Engineer: A leucine sits at the end of a helix on this target, a thioredoxin family protein from Bacillaceae, and our 90-residue minibinder lies across it.

The target sequence is: MENWSADQIEQFMNEGKTGVLYFFTPLCGTCQMAAKMVEIVTQLYPELEFGKADLNYMPEIAKHFAVKSVPGLFLFHNGIVEEKIFAFHSVPYLSEKIKQILL

The starting binder is: SLSEAELQALVDEFFDVVENQSDRFDALAAKMHDLVMGPDSEFLMTREEFRQLLAMFRDLVNAGGDFARIRRGFTRAMRLIHSKAEEERQ

Folding the sequences together gives this model.
Amino acid sequence: MENWSADQIEQFMNEGKTGVLYFFTPLCGTCQMAAKMVEIVTQLYPELEFGKADLNYMPEIAKHFAVKSVPGLFLFHNGIVEEKIFAFHSVPYLSEKIKQILL
Amino acid sequence: SLSEAELQALVDEFFDVVENQSDRFDALAAKMHDLVMGPDSEFLMTREEFRQLLAMFRDLVNAGGDFARIRRGFTRAMRLIHSKAEEERQ
Repeated sequence: MENWSADQIEQFMNEGKTGVLYFFTPLCGTCQMAAKMVEIVTQLYPELEFGKADLNYMPEIAKHFAVKSVPGLFLFHNGIVEEKIFAFHSVPYLSEKIKQILL
Repeated sequence: SLSEAELQALVDEFFDVVENQSDRFDALAAKMHDLVMGPDSEFLMTREEFRQLLAMFRDLVNAGGDFARIRRGFTRAMRLIHSKAEEERQ
């Protein structure tokens, strides 16, 4: 999963793209497991764009999206956030959410 | 732990079962859980959730998706799961 900068997130939205953005911080205890779950999910959808963003370097992004906690999974459809997921549950759960909302 | 050759053999068996629409799918899913994650492991997902993950890959094949890409994705997913299960044991 590629690391995205704030500029790359803005460009993704401005170009009206569809994809998934994973928000984390290095001090987040639950983010290690969440990242593993998202990495598995990326293998189901190789045509979909997946990125990750370390909010430690992006306080303005955190404010703009009202990111209340990490880990967070944001589903973008045509450059617009359609869903914000903070409770990951399981790999099948995340996969079904992505399929429902973006495909 | 699985060698790369053993992993590839499981991947071959999975896609053989899927392509032939074999009634062996559930037995293979149980076998793969035991070999990839460990028989009692629920580290990343339960045994049922693992079976559901395998079914999602099967459904991609049955829907006419790009077989070569689905196979590469499946192999990477199994390798990721196995690698993390090995880390958990340490």

How do they meet?

Analyst: That is the target's Leu44, contacted by Leu53, Met56, Phe57 and Leu60 on binder helix 3. Binder helix 4 runs along the target's Glu39, Ile40 and Gln43, and a binder loop reaches its Met33 and Val91. Every structure and binding effect here is computed, and none is measured.

Engineer: We call the best design so far the parent. Is R76L predicted to bind worse than the parent?

Analyst: Yes, worse. The binder's Arg76, on helix 4, rests against the target's Gln43, whereas leucine only grazes Glu39, Ile40 and Gln43. The binder shifts, gaining some contacts but losing its loop's contact with the target's Val91, among others. A long side chain with a polar tip probably suits this polar edge better.

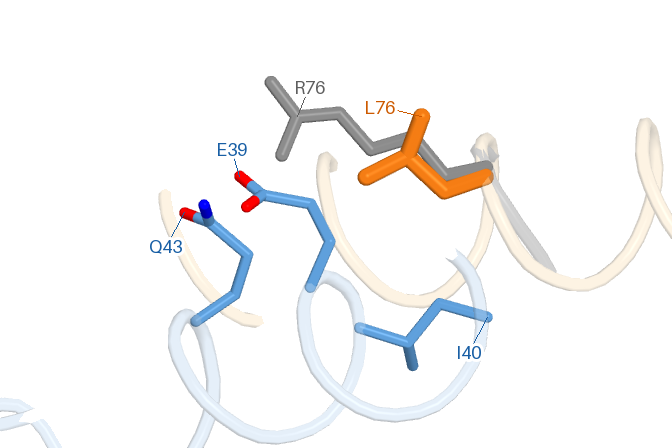
R76L near the target's Glu39, Ile40 and Gln43, with the old binder laid onto the new pose, the old side chain gray, the new one orange and target residues blue. The close-ups each come from a single predicted structure, whose polar contacts are dashed; a bond that most other predictions lack is treated as absent in the text.

Engineer: After F57P, G73P and A77L together, is the binder expected to attach better?

Analyst: No, far less well, with no reliable placement on the target. In the parent, Phe57 lies against the target's Gln43 and Leu44, while Gly73 and Ala77 face Gln43. Prolines could disrupt helices 3 and 4, and leucine could crowd the interface, but no single substitution can be blamed.

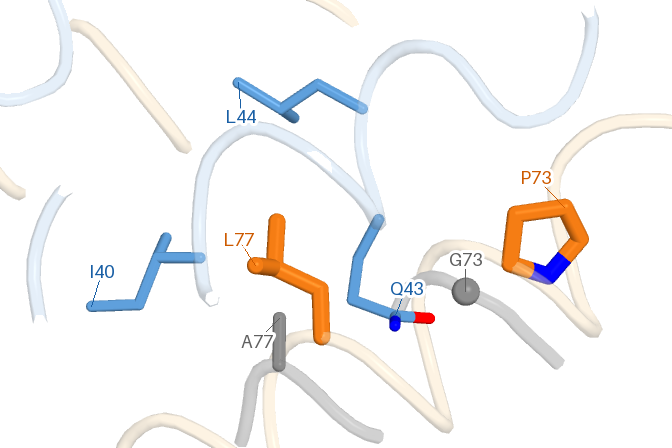
A77L and G73P beside the target's Ile40, Gln43 and Leu44.

Engineer: Is the predicted effect of F57Y on affinity positive, negative or null?

Analyst: Strongly negative, and the binding mode becomes uncertain. Tyrosine adds just a hydroxyl to the ring that meets the target's Gln43 and Leu44. That group may lack room or a hydrogen-bond partner.

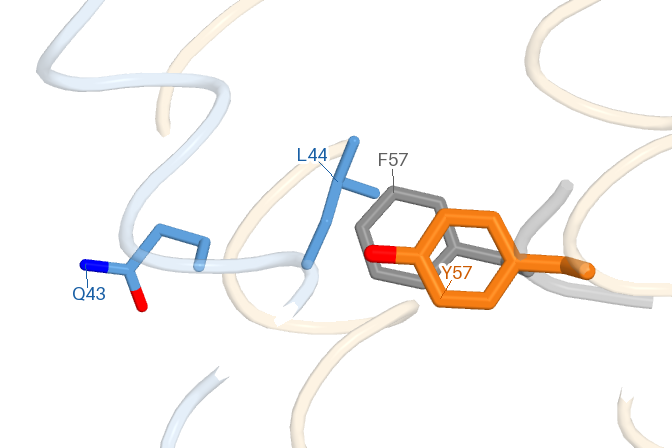
F57Y beside the target's Gln43 and Leu44.

Engineer: Does combining R69H, R76M and A77S tend to improve or spoil predicted binding?

Analyst: It spoils it badly, leaving no dependable pose. On the parent's helix 4, Arg69 forms a salt bridge with the target's Glu47, and Arg76 and Ala77 contact its Gln43. Removing two positive charges near an acidic surface may matter, though the effects cannot be separated.

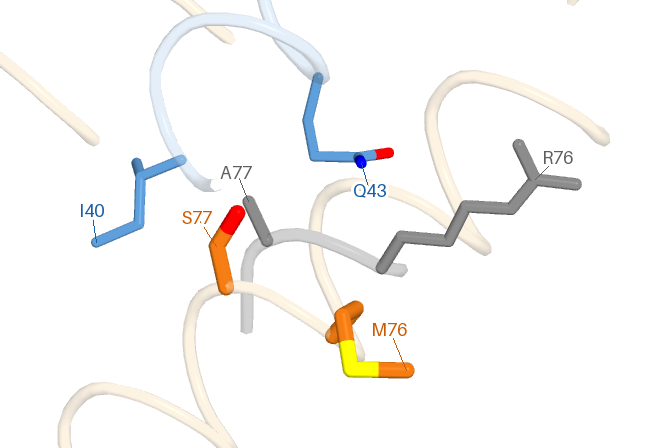
A77S and R76M beside the target's Ile40 and Gln43.

Engineer: Would E49A bind any differently from the parent?

Analyst: Yes, far more weakly in the prediction, without a settled position. The binder's Glu49, on helix 3, lies against the target's Ser90 and Pro92. Alanine is presumably too short to cover them.

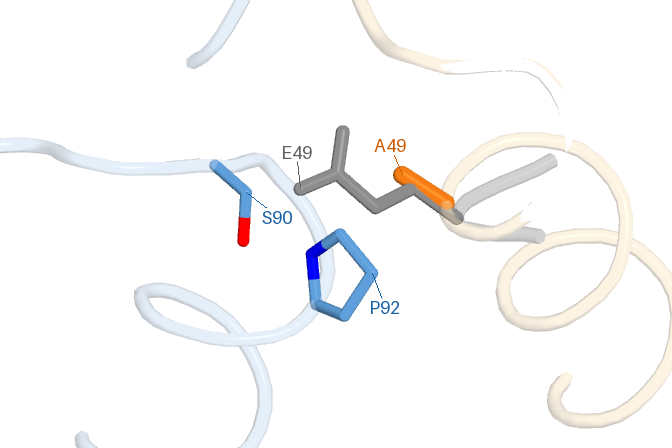
E49A beside the target's Ser90 and Pro92.

Engineer: Rate E49I as positive, negative or null for predicted affinity.

Analyst: Strongly negative, again with no trustworthy pose. Isoleucine offers the target's Ser90 and Pro92 more bulk than alanine does, so bulk alone is not enough. Glutamate's reach or its charged tip may be what counts.

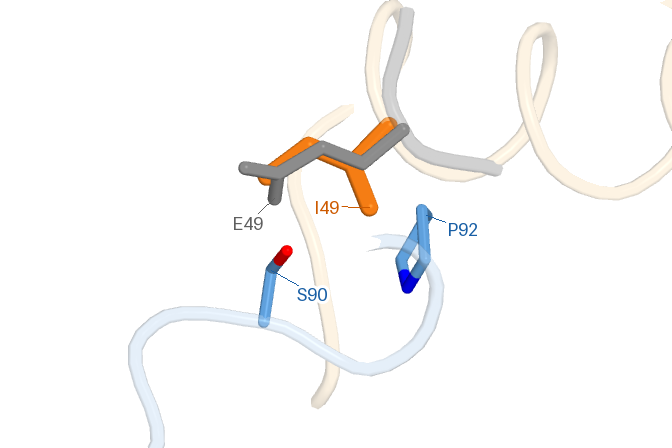
E49I beside the target's Ser90 and Pro92.

Engineer: Is the design with F43Y, E49K and M56Q expected to bind worse?

Analyst: Yes, much worse, and its placement is unresolved. The parent's Phe43, in the loop, touches the target's Met33, and its Met56 spans the target's Leu44, Pro92 and Ser95. Both positions become more polar while the charge at 49 reverses. Any of these could be responsible.

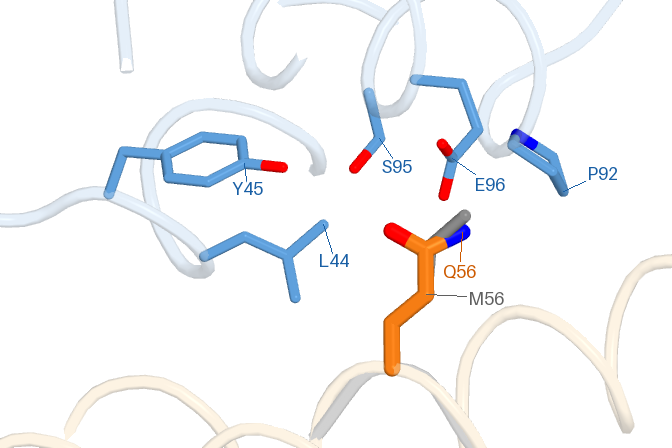
M56Q near the target's Leu44, Tyr45, Pro92, Ser95 and Glu96, with the variant laid onto the earlier design's pose.

Engineer: Does F57L attach better in the model?

Analyst: No, about as before, so the parent stays. Leucine keeps no consistent contact where the ring met the target's Gln43 and Leu44. Elsewhere contacts are traded: the binder's Leu60 leaves the target's Leu44 for Lys99, and the binder's own Leu44 picks up Ile40. The ring seems dispensable when a smaller nonpolar residue lets the interface readjust.

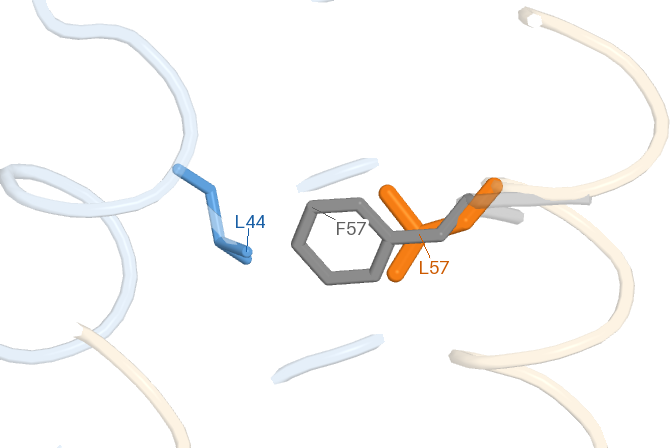
F57L near the target's Leu44, with the old binder laid onto the new pose.

Engineer: Is the computed effect of M56V positive, negative or null?

Analyst: Strongly negative, with no convincing docked arrangement. Flexible Met56 reaches from binder helix 3 to both the target's Leu44 and the helix bearing Pro92 and Ser95. Valine is short, branched and less comfortable in a helix, and probably cannot span that gap.

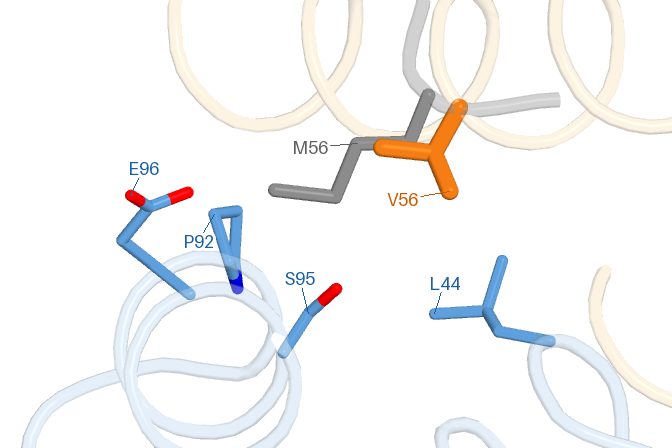
M56V beside the target's Leu44, Pro92, Ser95 and Glu96.

Engineer: Do E49Q, F57Q and L80Y together improve or spoil modelled binding?

Analyst: They spoil it severely, and the pose cannot be trusted. The design removes the charge beside the target's Ser90 and Pro92, puts an amide by its Leu44, and sets a large ring where the binder's Leu80 met Glu39. Which matters most is unknown.

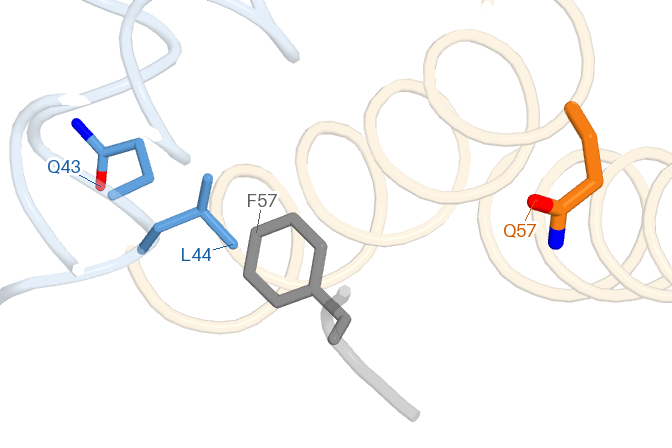
F57Q near the target's Gln43 and Leu44, with the variant laid onto the earlier design's pose.

Engineer: Would L60F change how the binder holds the target?

Analyst: Yes, it is predicted to hold far more weakly, with no clear binding mode. Leu60, on binder helix 3, rests on the target's Leu44. A broad, rigid ring may not fit against that helix end.

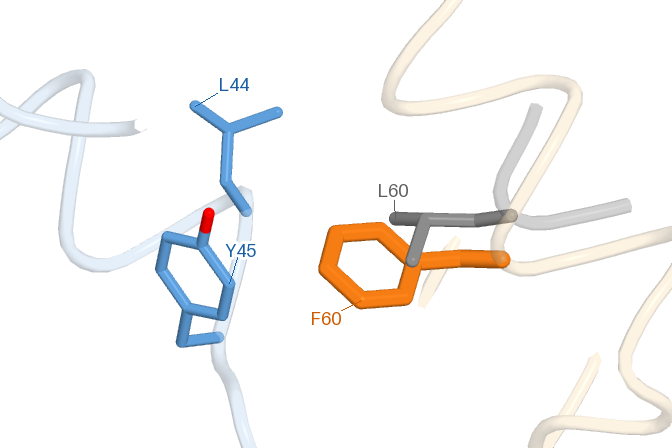
L60F beside the target's Leu44 and Tyr45.

Engineer: Rate L80F for predicted affinity.

Analyst: Negative. Leu80, on binder helix 4, lies against the target's Glu39. With phenylalanine the binder sits differently, and the ring finds no lasting contact. It may be too bulky for the original arrangement.

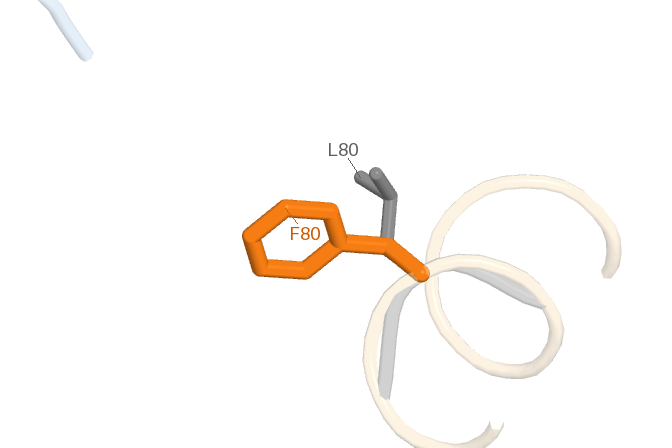
L80F with the old binder laid onto the new pose and no target residue close enough to be drawn.

Engineer: Is L60K predicted to bind worse than the parent?

Analyst: No, far better, and it becomes the parent. Like leucine, lysine rests on the target's Leu44, but it also hydrogen-bonds to that residue's backbone and forms a salt bridge with Glu47. Carbonyls at the end of a helix often lack partners, so an amine on a long hydrocarbon stem is a plausible match. Meanwhile the binder's Leu53 trades the target's Ile40 for Val91.

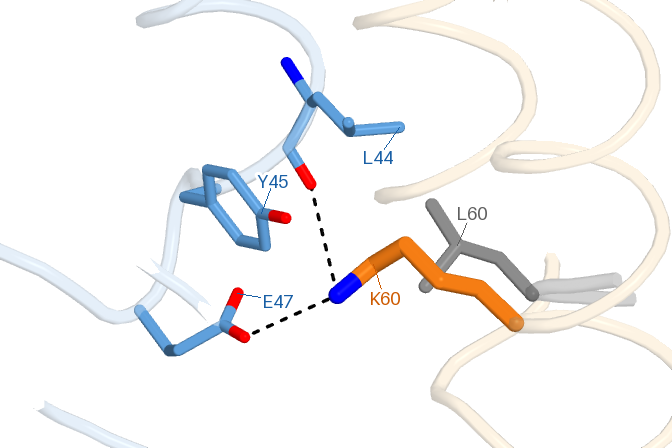
L60K beside the target's Leu44, Tyr45 and Glu47.

Engineer: With M45L, R76K and L80M added, is attachment expected to improve?

Analyst: No, it is about the same, and they are not carried forward. Each replacement keeps its predecessor's target partners: Val91 for the binder's position 45, Gln43 for 76, and Glu39 and Ile40 for 80. The binder's Leu53 returns from Val91 to Ile40. Similar chemistry probably explains why this set is tolerated.

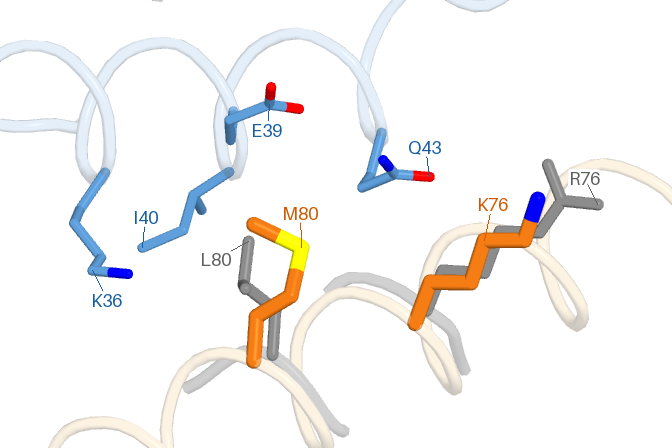
L80M and R76K beside the target's Lys36, Glu39, Ile40 and Gln43.

Engineer: Is the predicted effect of K60V positive, negative or null?

Analyst: Strongly negative. Valine loses both the backbone hydrogen bond and the salt bridge to the target's Glu47, and only brushes its Leu44. The binder's Leu53 regains Ile40, apparently without compensating. This supports the idea that position 60 benefits from reach and a positive tip.

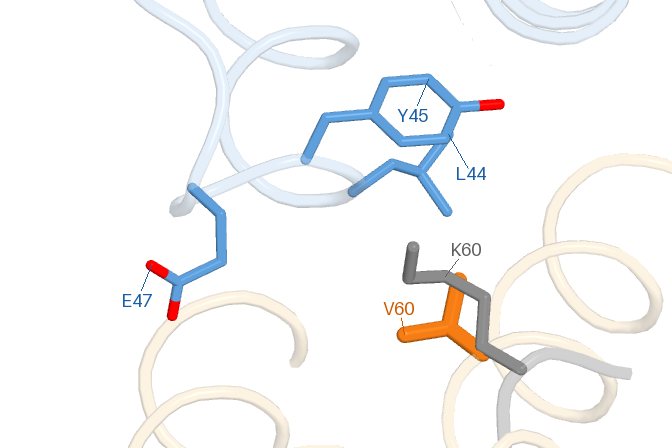
K60V beside the target's Leu44, Tyr45 and Glu47.

Engineer: Do F43I, Q52W and A77N together improve or spoil predicted binding?

Analyst: They improve it, making this the new parent. Ile43 keeps the loop's contact with the target's Met33. Gln52, on helix 3, met only the target's Pro92, whereas tryptophan's broad face covers Leu44, Val91, Pro92 and Ser95. Asn77 retains alanine's contact with the target's Gln43, and adds both packing against Ile40 and a hydrogen bond to its backbone.

Elsewhere, the binder's Leu80 gains the target's Lys36, Lys84 gains Met33, and Leu53 moves from Val91 to Ile40. Its Met45 loses Val91 and its Glu49 loses Ser90. Wider nonpolar coverage and the new hydrogen bond could both help, but the credit belongs to the set.

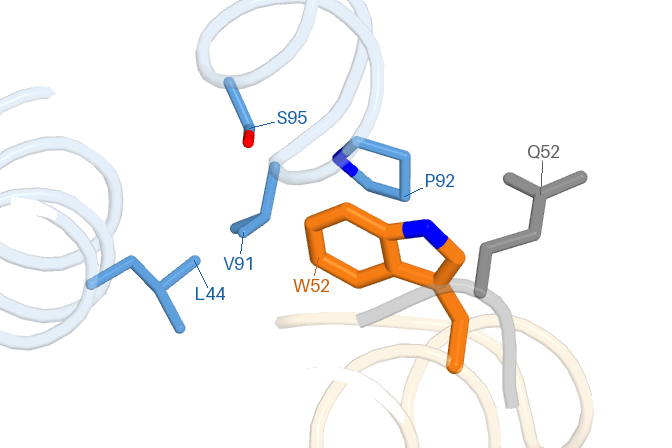
Q52W beside the target's Leu44, Val91, Pro92 and Ser95.

Engineer: Which design is best overall?

Analyst: That one, carrying F43I, Q52W, L60K and A77N. It is predicted to bind far better than the starting binder, with a confidently modelled interface. Its Lys60 keeps the backbone hydrogen bond, although neither Lys60 nor Arg69 retains a salt bridge with the target's Glu47.

Its sequence is: SLSEAELQALVDEFFDVVENQSDRFDALAAKMHDLVMGPDSEILMTREEFRWLLAMFRDKVNAGGDFARIRRGFTRNMRLIHSKAEEERQ

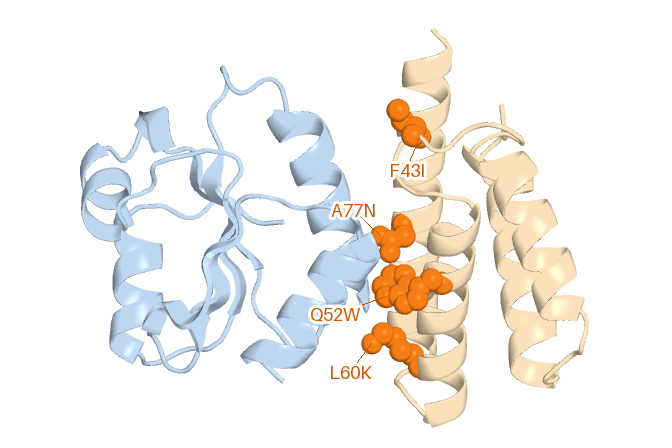
The whole final complex, with the target pale blue, the binder pale orange and side chains that differ from the start as orange spheres.

Engineer: What does this target want from a binder?

Analyst: The predictions favor nonpolar cover over the target's Ile40, Leu44, Val91 and Pro92, with polar groups that reach its backbone. The clearest gain is lysine at binder position 60, at the end of the target helix. Around it, the best design has Leu53, flexible Met56 and Phe57, where leucine is also tolerated. Trp52, Asn77 and Ile43 are favored as a group. At the edges, the predictions favor glutamate at 49, a long basic residue at 76 and a nonaromatic hydrophobic one at 80.

They argue against phenylalanine at binder positions 60 and 80, tyrosine at 57, valine at 56 and 60, alanine or isoleucine at 49, and leucine at 76. Helix prolines are also suspect, though they appear only alongside another substitution.